The target is a GTP-binding protein from an unclassified Deinococcus, possibly just one domain of it.

Target sequence: MSDRHIPVTVIGGFLGAGKTTLVTSRKIANPAGTPEGTRVGTVTAHEKSPALYGNYGTGLVRWEPGGAALTPVPLSAAPLKFTFAPDGQRLLVLTADGQLHALDARTGRVLRSAALVPAHNAADKAAVRPTFTLGETRAYVTSPATGEVIGVTLTDLSVQARMNVGGKPALIAVTTASGEQH

Starting minibinder: MADRIWRARFRDSGSVMVLDAPRDDDGRRLFIVVEVEDPEPDPDPDVPAPFRQARSFEDALEAARRYLRSLR

The predicted pose of the binder on its target:
């Protein structure tokens, strides 16, 4: 089925002071060989990126508005979480093998990877899932298996801090006086 | 100079929240709020009142935002 319809919500974040959400539906072809019924899950966008990214099956896809098909993004393992860096030029992707990747947001090509936390076993329902959040200049990745939070630069993913928080860190956020978070 | 890690317990949940106030590369003050499962025992006795009164991860984020603004 080469023309399967996938409803895609395109969110136009900044159309004036009140922020306007633009919603549209377009017919977009799935990647070849896609199992029947596969759907795009979590989608992320950034005002400075021409491409959208989303979960698709056990992988990641990207799509530029106007494109005819979803483009697979090869990764070392299944994505656990992904979000744009503040500048919109890179996509940060944490994968189940414990790596954090920085992708070129325009092309989806992996620019840099760092192995930061132990691999997550998704079959273990008791395992707490690693995640990350972004500050202005750093990423902060949780390591539930070791009770740590690891801070890395967004410049090159070099480790700047290992914070022993104990337990199994599950949720994380960074906040400033303005209240922004990622 | 290392910033403080405060370990507080959510009032009615039993979860321990770890708060940290590192500075970023621009020297700006920020908080990292972490919700921890299976936390270590005993909260930090000097946790600021807004964090002691937080009842959820979201409350702790708002408390951190307000506390940070009060330091300006």
């Amino acid at each position: 089925m080469s023309d399967r319809h996938i409803p895609v919500t395109v969110i136009g974040g900044f159309l004036g002071a009140g922020k306007t959400t633009l919603v549209t539906s377009r017919k977009i072809a799935n990647p070849a060989g896609t199992p029947e019924g596969t759907r795009v899950g979590t989608v992320t966008a950034h005002e400075k990126s021409p491409a959208l990214y989303g979960n698709y099956g056990t992988g990641l896809v990207r799509w530029e508005p106007g494109g005819a098909a979803l483009t697979p993004v090869p990764l070392s393992a299944a994505p656990l979480k992904f979000t744009f860096a503040p500048d919109g030029q890179r996509l940060l992707v944490l994968t189940a093998d414990g790596q954090l990747h920085a992708l070129d947001a325009r092309t989806g090509r992996v620019l840099r990877s760092a192995a930061l936390v132990p691999a997550h076993n998704a079959a273990d329902k008791a395992a707490v899932r690693p995640t990350f959040t972004l500050g202005e200049t750093r990423a902060y990745v949780t390591s539930p298996a070791t009770g740590e939070v690891i801070g890395v630069t967004l410049t090159d993913l070099s480790v700047q801090a290992r914070m022993n928080v104990g337990g199994k860190p599950a949720l994380i956020a960074v906040t400033t006086a303005s209240g922004e978070q990622h | 100079m290392a910033d403080r890690i405060w370990r507080a317990r959510f009032r009615d949940s039993g979860s321990v929240m770890v708060l940290d106030a590192p500075r970023d590369d621009d020297g700006r003050r920020l908080f990292i709020v972490v919700e921890v499962e299976d936390p270590e025992p005993d909260p930090d006795p000097d946790v600021p009142a807004p964090f002691r009164q937080a009842r959820s991860f979201e409350d702790a984020l708002e408390a951190a935002r307000r506390y940070l603004r009060s330091l300006r």

Every structure and effect on binding below is a computed prediction, and none has been measured.

Will D25E and V36M let the binder engage the target more strongly?

Prediction: No, less strongly. The binder's loop residue 25 keeps its salt bridge to the target's R138 and adds a hydrogen bond to T137. On the binder's third strand, V36 lies against the target's G167, K168 and P169, whereas methionine trades K168 for V165. The neighboring V34 and E37 also lose contacts, so the longer side chain may unsettle the strand.

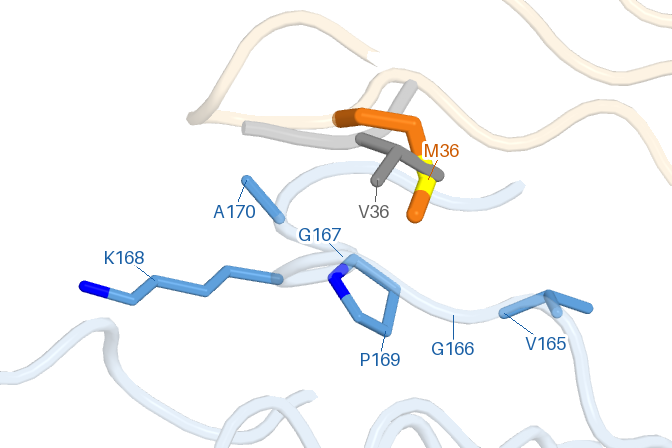
V36M beside target residues V165 to A170, with the old side chain gray, the new one orange and the target blue. The close-ups each come from a single predicted structure, whose polar contacts are dashed; the discussion ignores those that don't recur across predictions.

Do F31L and R65E strengthen or weaken the complex?

Prediction: They do neither, and the starting sequence remains the working design. Binder residue 31 pairs with the target's T175 through its backbone, which leucine does as well as phenylalanine. On the binder's second helix, R65 gives up a hydrogen bond to the target's G179 backbone, and glutamate only grazes T175, at no apparent net cost.

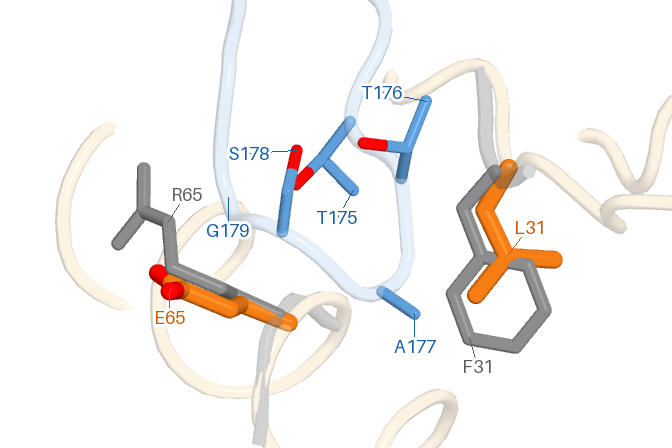
F31L and R65E with target residues T175 to G179.

Would the binder bind better or worse after R7Y and F31L?

Prediction: Neither, it should be similar. R7, on the binder's first strand, only brushes the target's N164 and V165, and tyrosine finds no lasting partner. L31 again preserves the backbone pairing, so little changes at the interface.

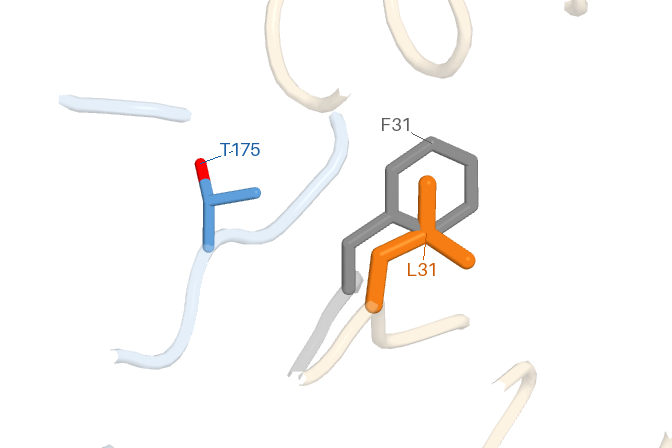
F31L with the target's T175.

Would the D25E, V36Y mutant bind less well than the working design?

Prediction: Yes, less well. Binder E25 again holds the target's R138, and Y36 adds hydrogen bonds to the backbone of the target's V165 and G166. But the binder's E37 loses its backbone bond to K168. The bulky ring may gain its contacts at the expense of strand pairing, though D25E could share the blame.

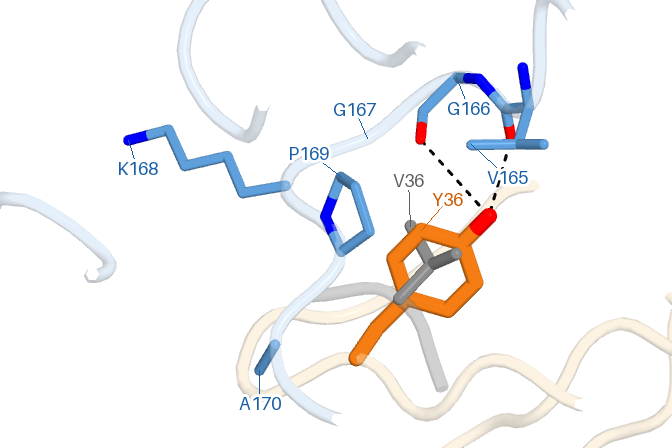
V36Y with target residues V165 to A170.

If we introduced D25N and A64K, should we expect the binder to improve?

Prediction: No, expect a large decline. Neutral asparagine loses the salt bridge to the target's R138 and rests against E136 instead. Helix position 64 hardly reaches the target's T175 with either side chain. The lost charge may matter, or lysine may disturb the binder's own packing.

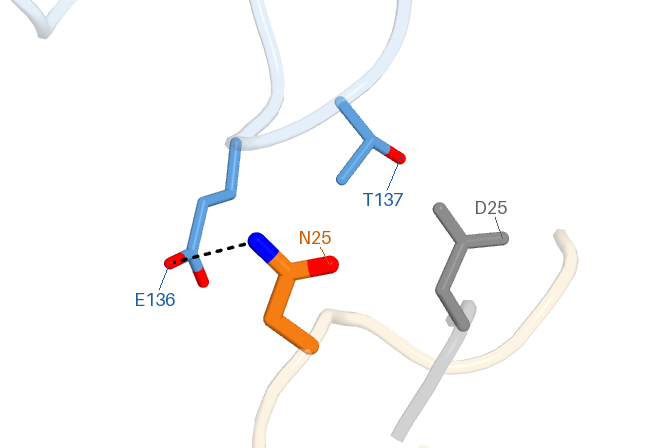
D25N near the target's E136 and T137, with the old binder overlaid on the new pose.

Will V36T and E37D let the binder grip the target more strongly?

Prediction: No, less strongly. Binder T36 hydrogen-bonds to the backbone of the target's G166 and K168 but keeps only P169 as a packing partner. D37 still bonds to K168, though no longer backbone to backbone, and the binder's D25 and D38 lose their salt bridges. The new polar contacts seem a poor substitute for regular strand pairing.

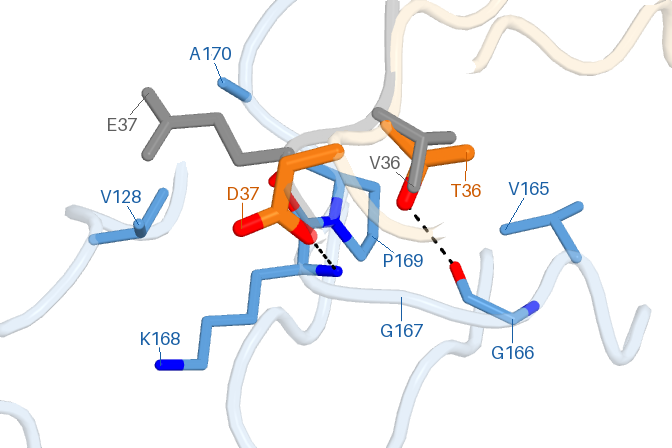
V36T and E37D with the target's V128 and V165 to A170.

Do F31L and P41F strengthen or weaken the complex?

Prediction: They strengthen it, and this mutant becomes the working design. Binder L31 keeps its backbone bond to T175, and loop position 41 has no stable target contact before or after. Elsewhere, the binder's M17 gains the target's V165 and R65 bonds to T175, while D25 and D38 lose their salt bridges. These contacts don't clearly explain the gain. The earlier mutants carrying F31L changed little, which hints at an indirect effect of P41F without isolating it.

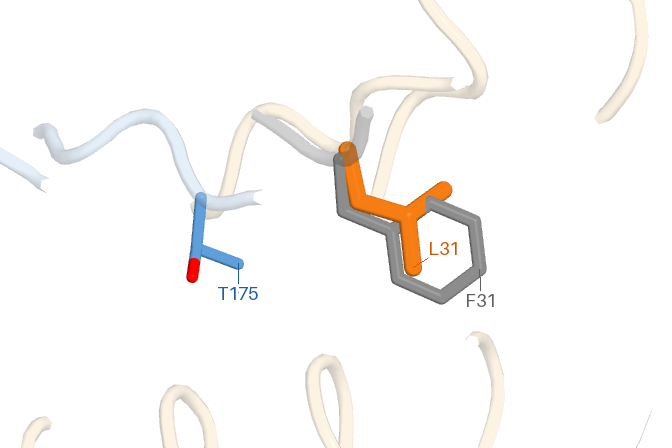
F31L beside the target's T175.

Would the binder bind better or worse after D20W and V36L?

Prediction: Worse, apparently. On the binder's second strand, D20 has no steady partner, while tryptophan covers the target's Y140, V149, A161 and M163. That greasy patch should suit a ring, but the binder's L19 and I32 lose M163, so W20 may just displace them. L36, meanwhile, swaps the target's G167 and K168 for V165.

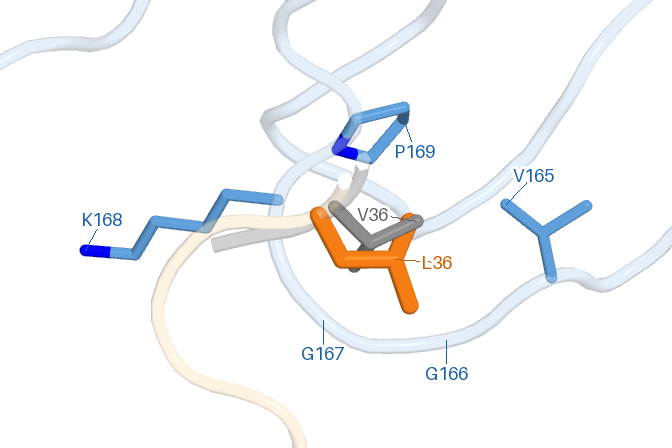
V36L with target residues V165 to P169.

Would the L31H, R69M mutant bind less well than the working design?

Prediction: Yes, far less well. Binder H31 keeps the backbone bond to the target's T175. On the second helix, M69 still touches the target's A177 but cannot replace arginine's hydrogen bond to its backbone, and R65 lets go of T175. A looser helix may contribute, as may a more polar residue at 31.

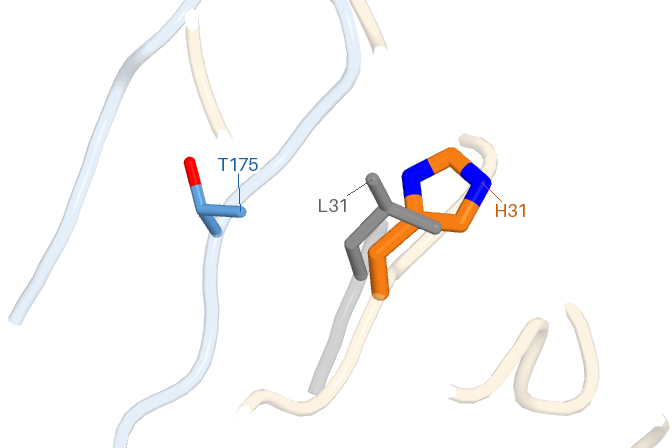
L31H with the target's T175.

If we introduced R28V and L30Y, should we expect the binder to improve?

Prediction: No, expect a steep decline. At the start of the binder's third strand, R28 forms salt bridges with the target's E136 and E180, and L30 nestles against V174 and T176. The mutant adopts a different pose, with V28 against Y140 and V174 and Y30 pairing with T175. The original charge and shape may help keep the strand in register.

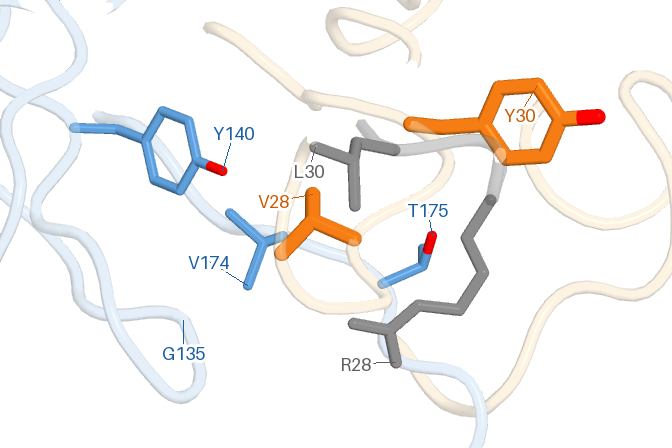
R28V and L30Y with the target's G135, Y140, V174 and T175, the old binder overlaid on the new pose.

Will L19I and R28Y let the binder engage the target more strongly?

Prediction: No, much less strongly. Binder residue 19, on the second strand, keeps the target's V165 but loses M163. Y28 hydrogen-bonds to the target's E136 but cannot form salt bridges. The pose shifts, and the binder's R29 replaces L31 opposite T175. Both mutants lacking R28 move, suggesting that it helps position the strand.

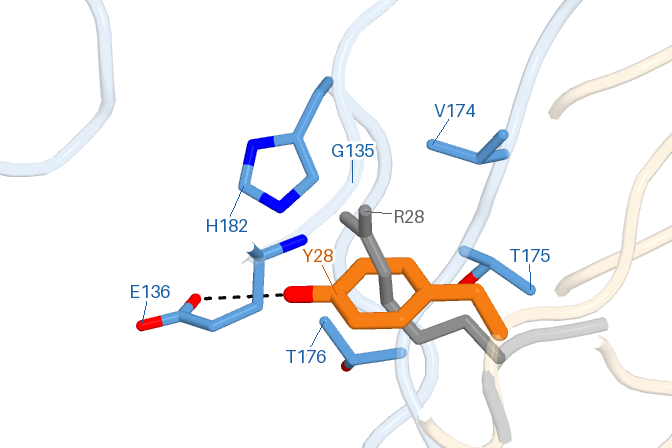
R28Y near the target's G135, E136, V174 to T176 and H182, with the old binder overlaid on the new pose.

Do R29S and R69L strengthen or weaken the complex?

Prediction: They weaken it. Binder strand residue 29 only skims the target either way. Like methionine before it, L69 touches the target's A177 without hydrogen-bonding to it, and R65 again releases T175. The repeat suggests that R69 helps secure the helix.

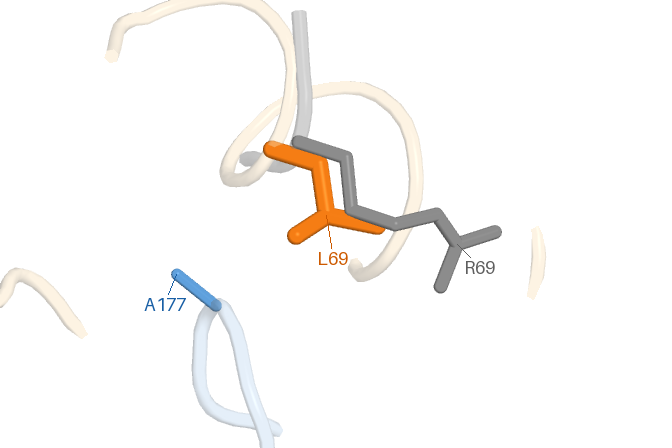
R69L with the target's A177.

Would the binder bind better or worse after P22E and E37K?

Prediction: Better, and both edits join the working design. P22, on the binder's second strand, merely leans on the target's R138. Glutamate reaches into the G135 to R138 loop, hydrogen-bonding to the backbone of E136 and T137 and to the side chains of T137 and Y140. A carboxylate is well suited to such a cluster of donors. Binder K37 keeps the backbone bond to K168 and adds contact with A170. E22 looks the likelier contributor, but the edits arrive together.

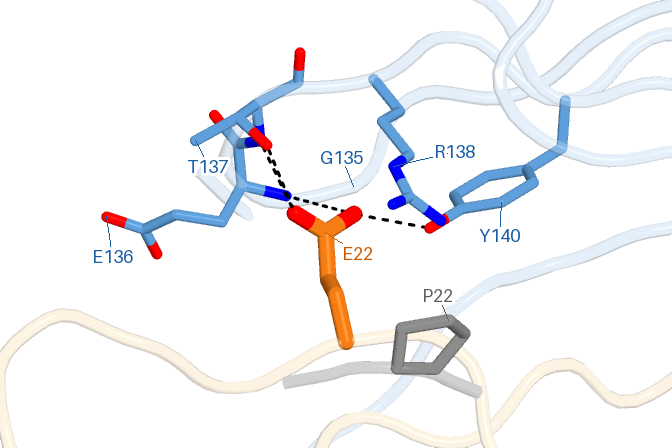
P22E with the target's G135 to R138 and Y140.

Would the D20F, R65E mutant bind less well than the working design?

Prediction: Yes, less well. Binder F20 settles onto the target's V149, M163 and V165, while the binder's M1 and M17 lose V165. E65 still touches the target's T175 but lacks arginine's hydrogen bond to it and its reach to G179. Either edit could be responsible.

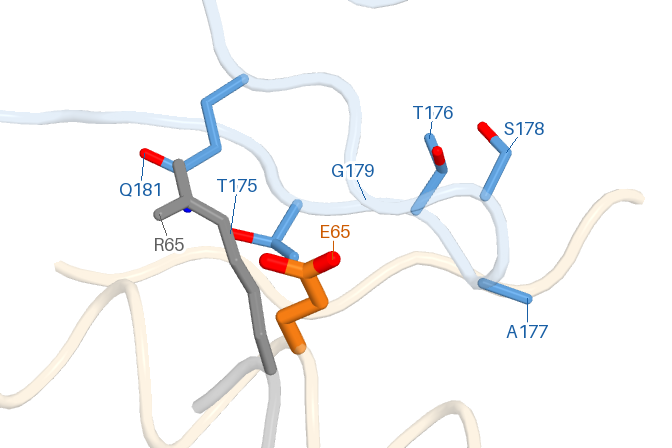
R65E with the target's T175 to G179 and Q181.

If we introduced R11K and A21I, should we expect the binder to improve?

Prediction: No, expect a decline. Binder loop position 11 makes no lasting contact as arginine or lysine. A21 sits against the target's Y140, but isoleucine loses that contact and the adjacent E22 loses G135. The branched side chain may be too large for this spot.

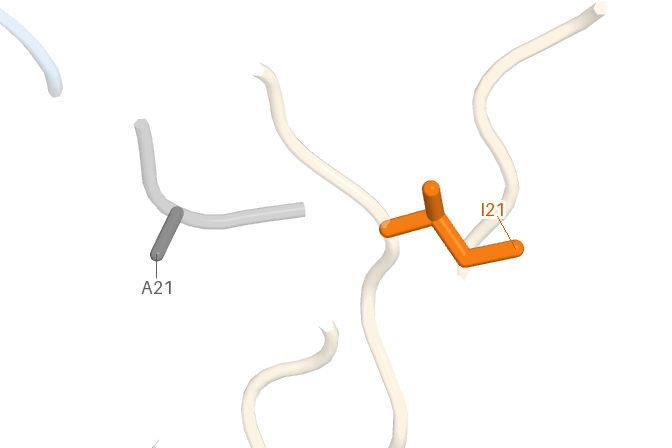
A21I, with the old binder overlaid on the new pose and no target residue close enough to draw.

Will R7Y and D20F let the binder hold the target more strongly?

Prediction: No, less strongly. Binder Y7 makes only glancing contact with the target's N164 and V165. F20 occupies the same hydrophobic patch as before, and M1 and M17 again lose their contacts. Since R7Y was tolerated in an earlier mutant, suspicion falls on the ring at 20.

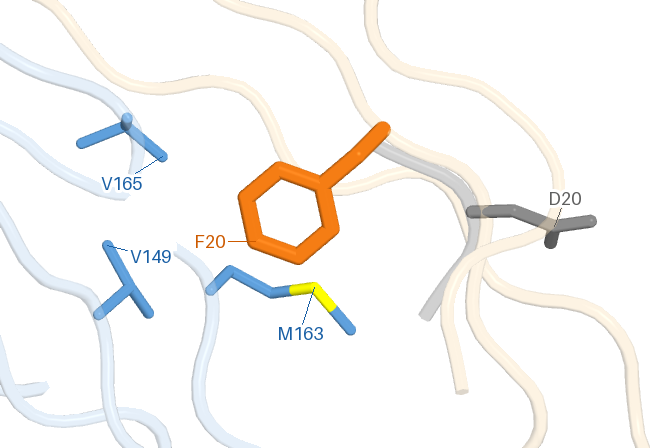
D20F with the target's V149, M163 and V165.

Do D20F and E35G strengthen or weaken the complex?

Prediction: They weaken it. Binder F20 repeats its exchange of contacts. G35 keeps the backbone bonds to the target's A170 and L171 but has no side chain to lay against L171, and glycine generally destabilizes strands. Every mutant with a ring at 20 ranks lower, though each carries another edit.

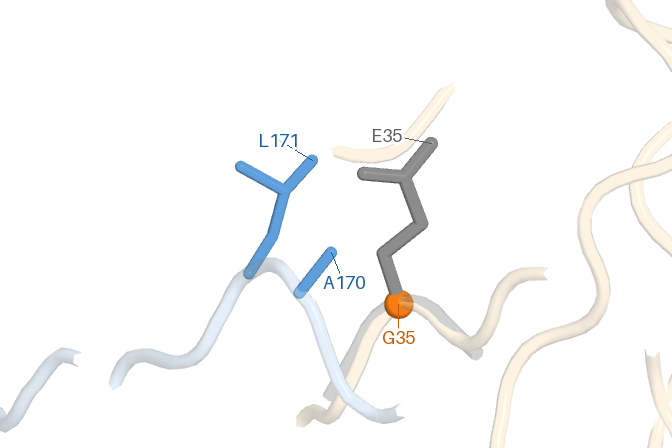
E35G with the target's A170 and L171.

Would the binder bind better or worse after E22L and K37E?

Prediction: Far worse, apparently. Leucine cannot make binder E22's hydrogen bonds and ends up against the target's M163 as the pose shifts. E37 loses the backbone bond to K168 and only grazes G167. Earlier designs pair normally with glutamate at 37, so leucine at 22 is the likelier cause.

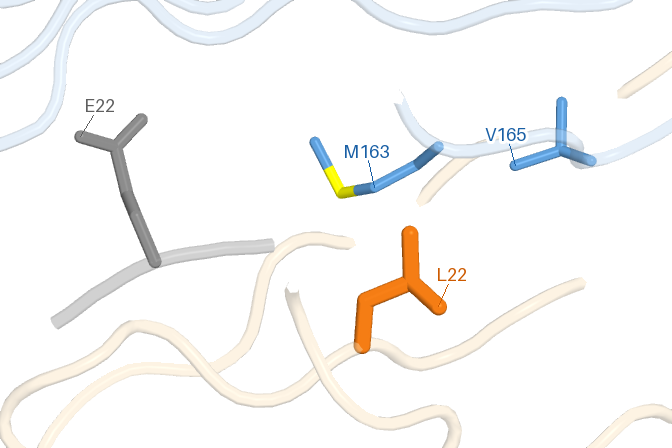
E22L with the target's M163 and V165, the old binder overlaid on the new pose.

The best design carries P22E, F31L, E37K and P41F. It is predicted to bind far better than the starting design, with a confidently modelled interface.

Final sequence: MADRIWRARFRDSGSVMVLDAERDDDGRRLLIVVEVKDPEFDPDPDVPAPFRQARSFEDALEAARRYLRSLR

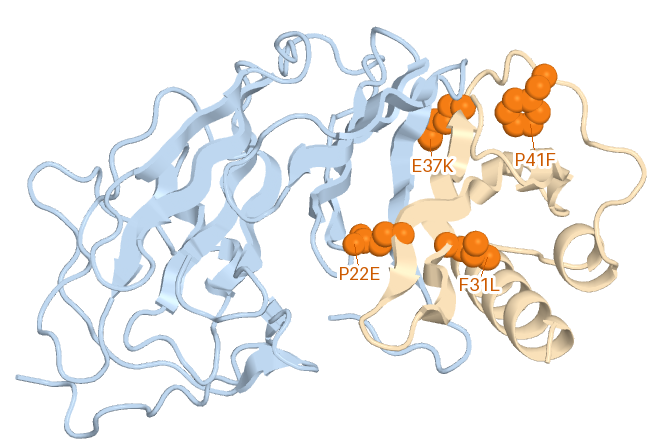
The final complex, with the target pale blue, the binder pale orange and the changed side chains as orange spheres.

The predictions favor a binder that pairs a strand with the target's K168 to T175, using the backbones of binder residues 31, 33, 35 and 37. Hydrophobic side chains surround this pairing: the binder's L30, I32 and V34 cover the target's V174, Y140, M163, I172 and P169, while F57 and L61 cover L171 to A173. Position 36 does best as a compact valine, and 21 as a small alanine.

At the edges, the predictions favor polar anchors: glutamate at binder position 22 for the target's E136 to Y140, and arginine at 69 for the A177 backbone. Arginine at 28 also appears to help hold the strand in register, and F41 is worth keeping despite its unclear role. The models discourage aromatic rings at 20, bulkier or polar residues at 36, and hydrophobic replacements for those anchors. Extra contacts seem to help little when they displace existing ones or disturb the strand pairing.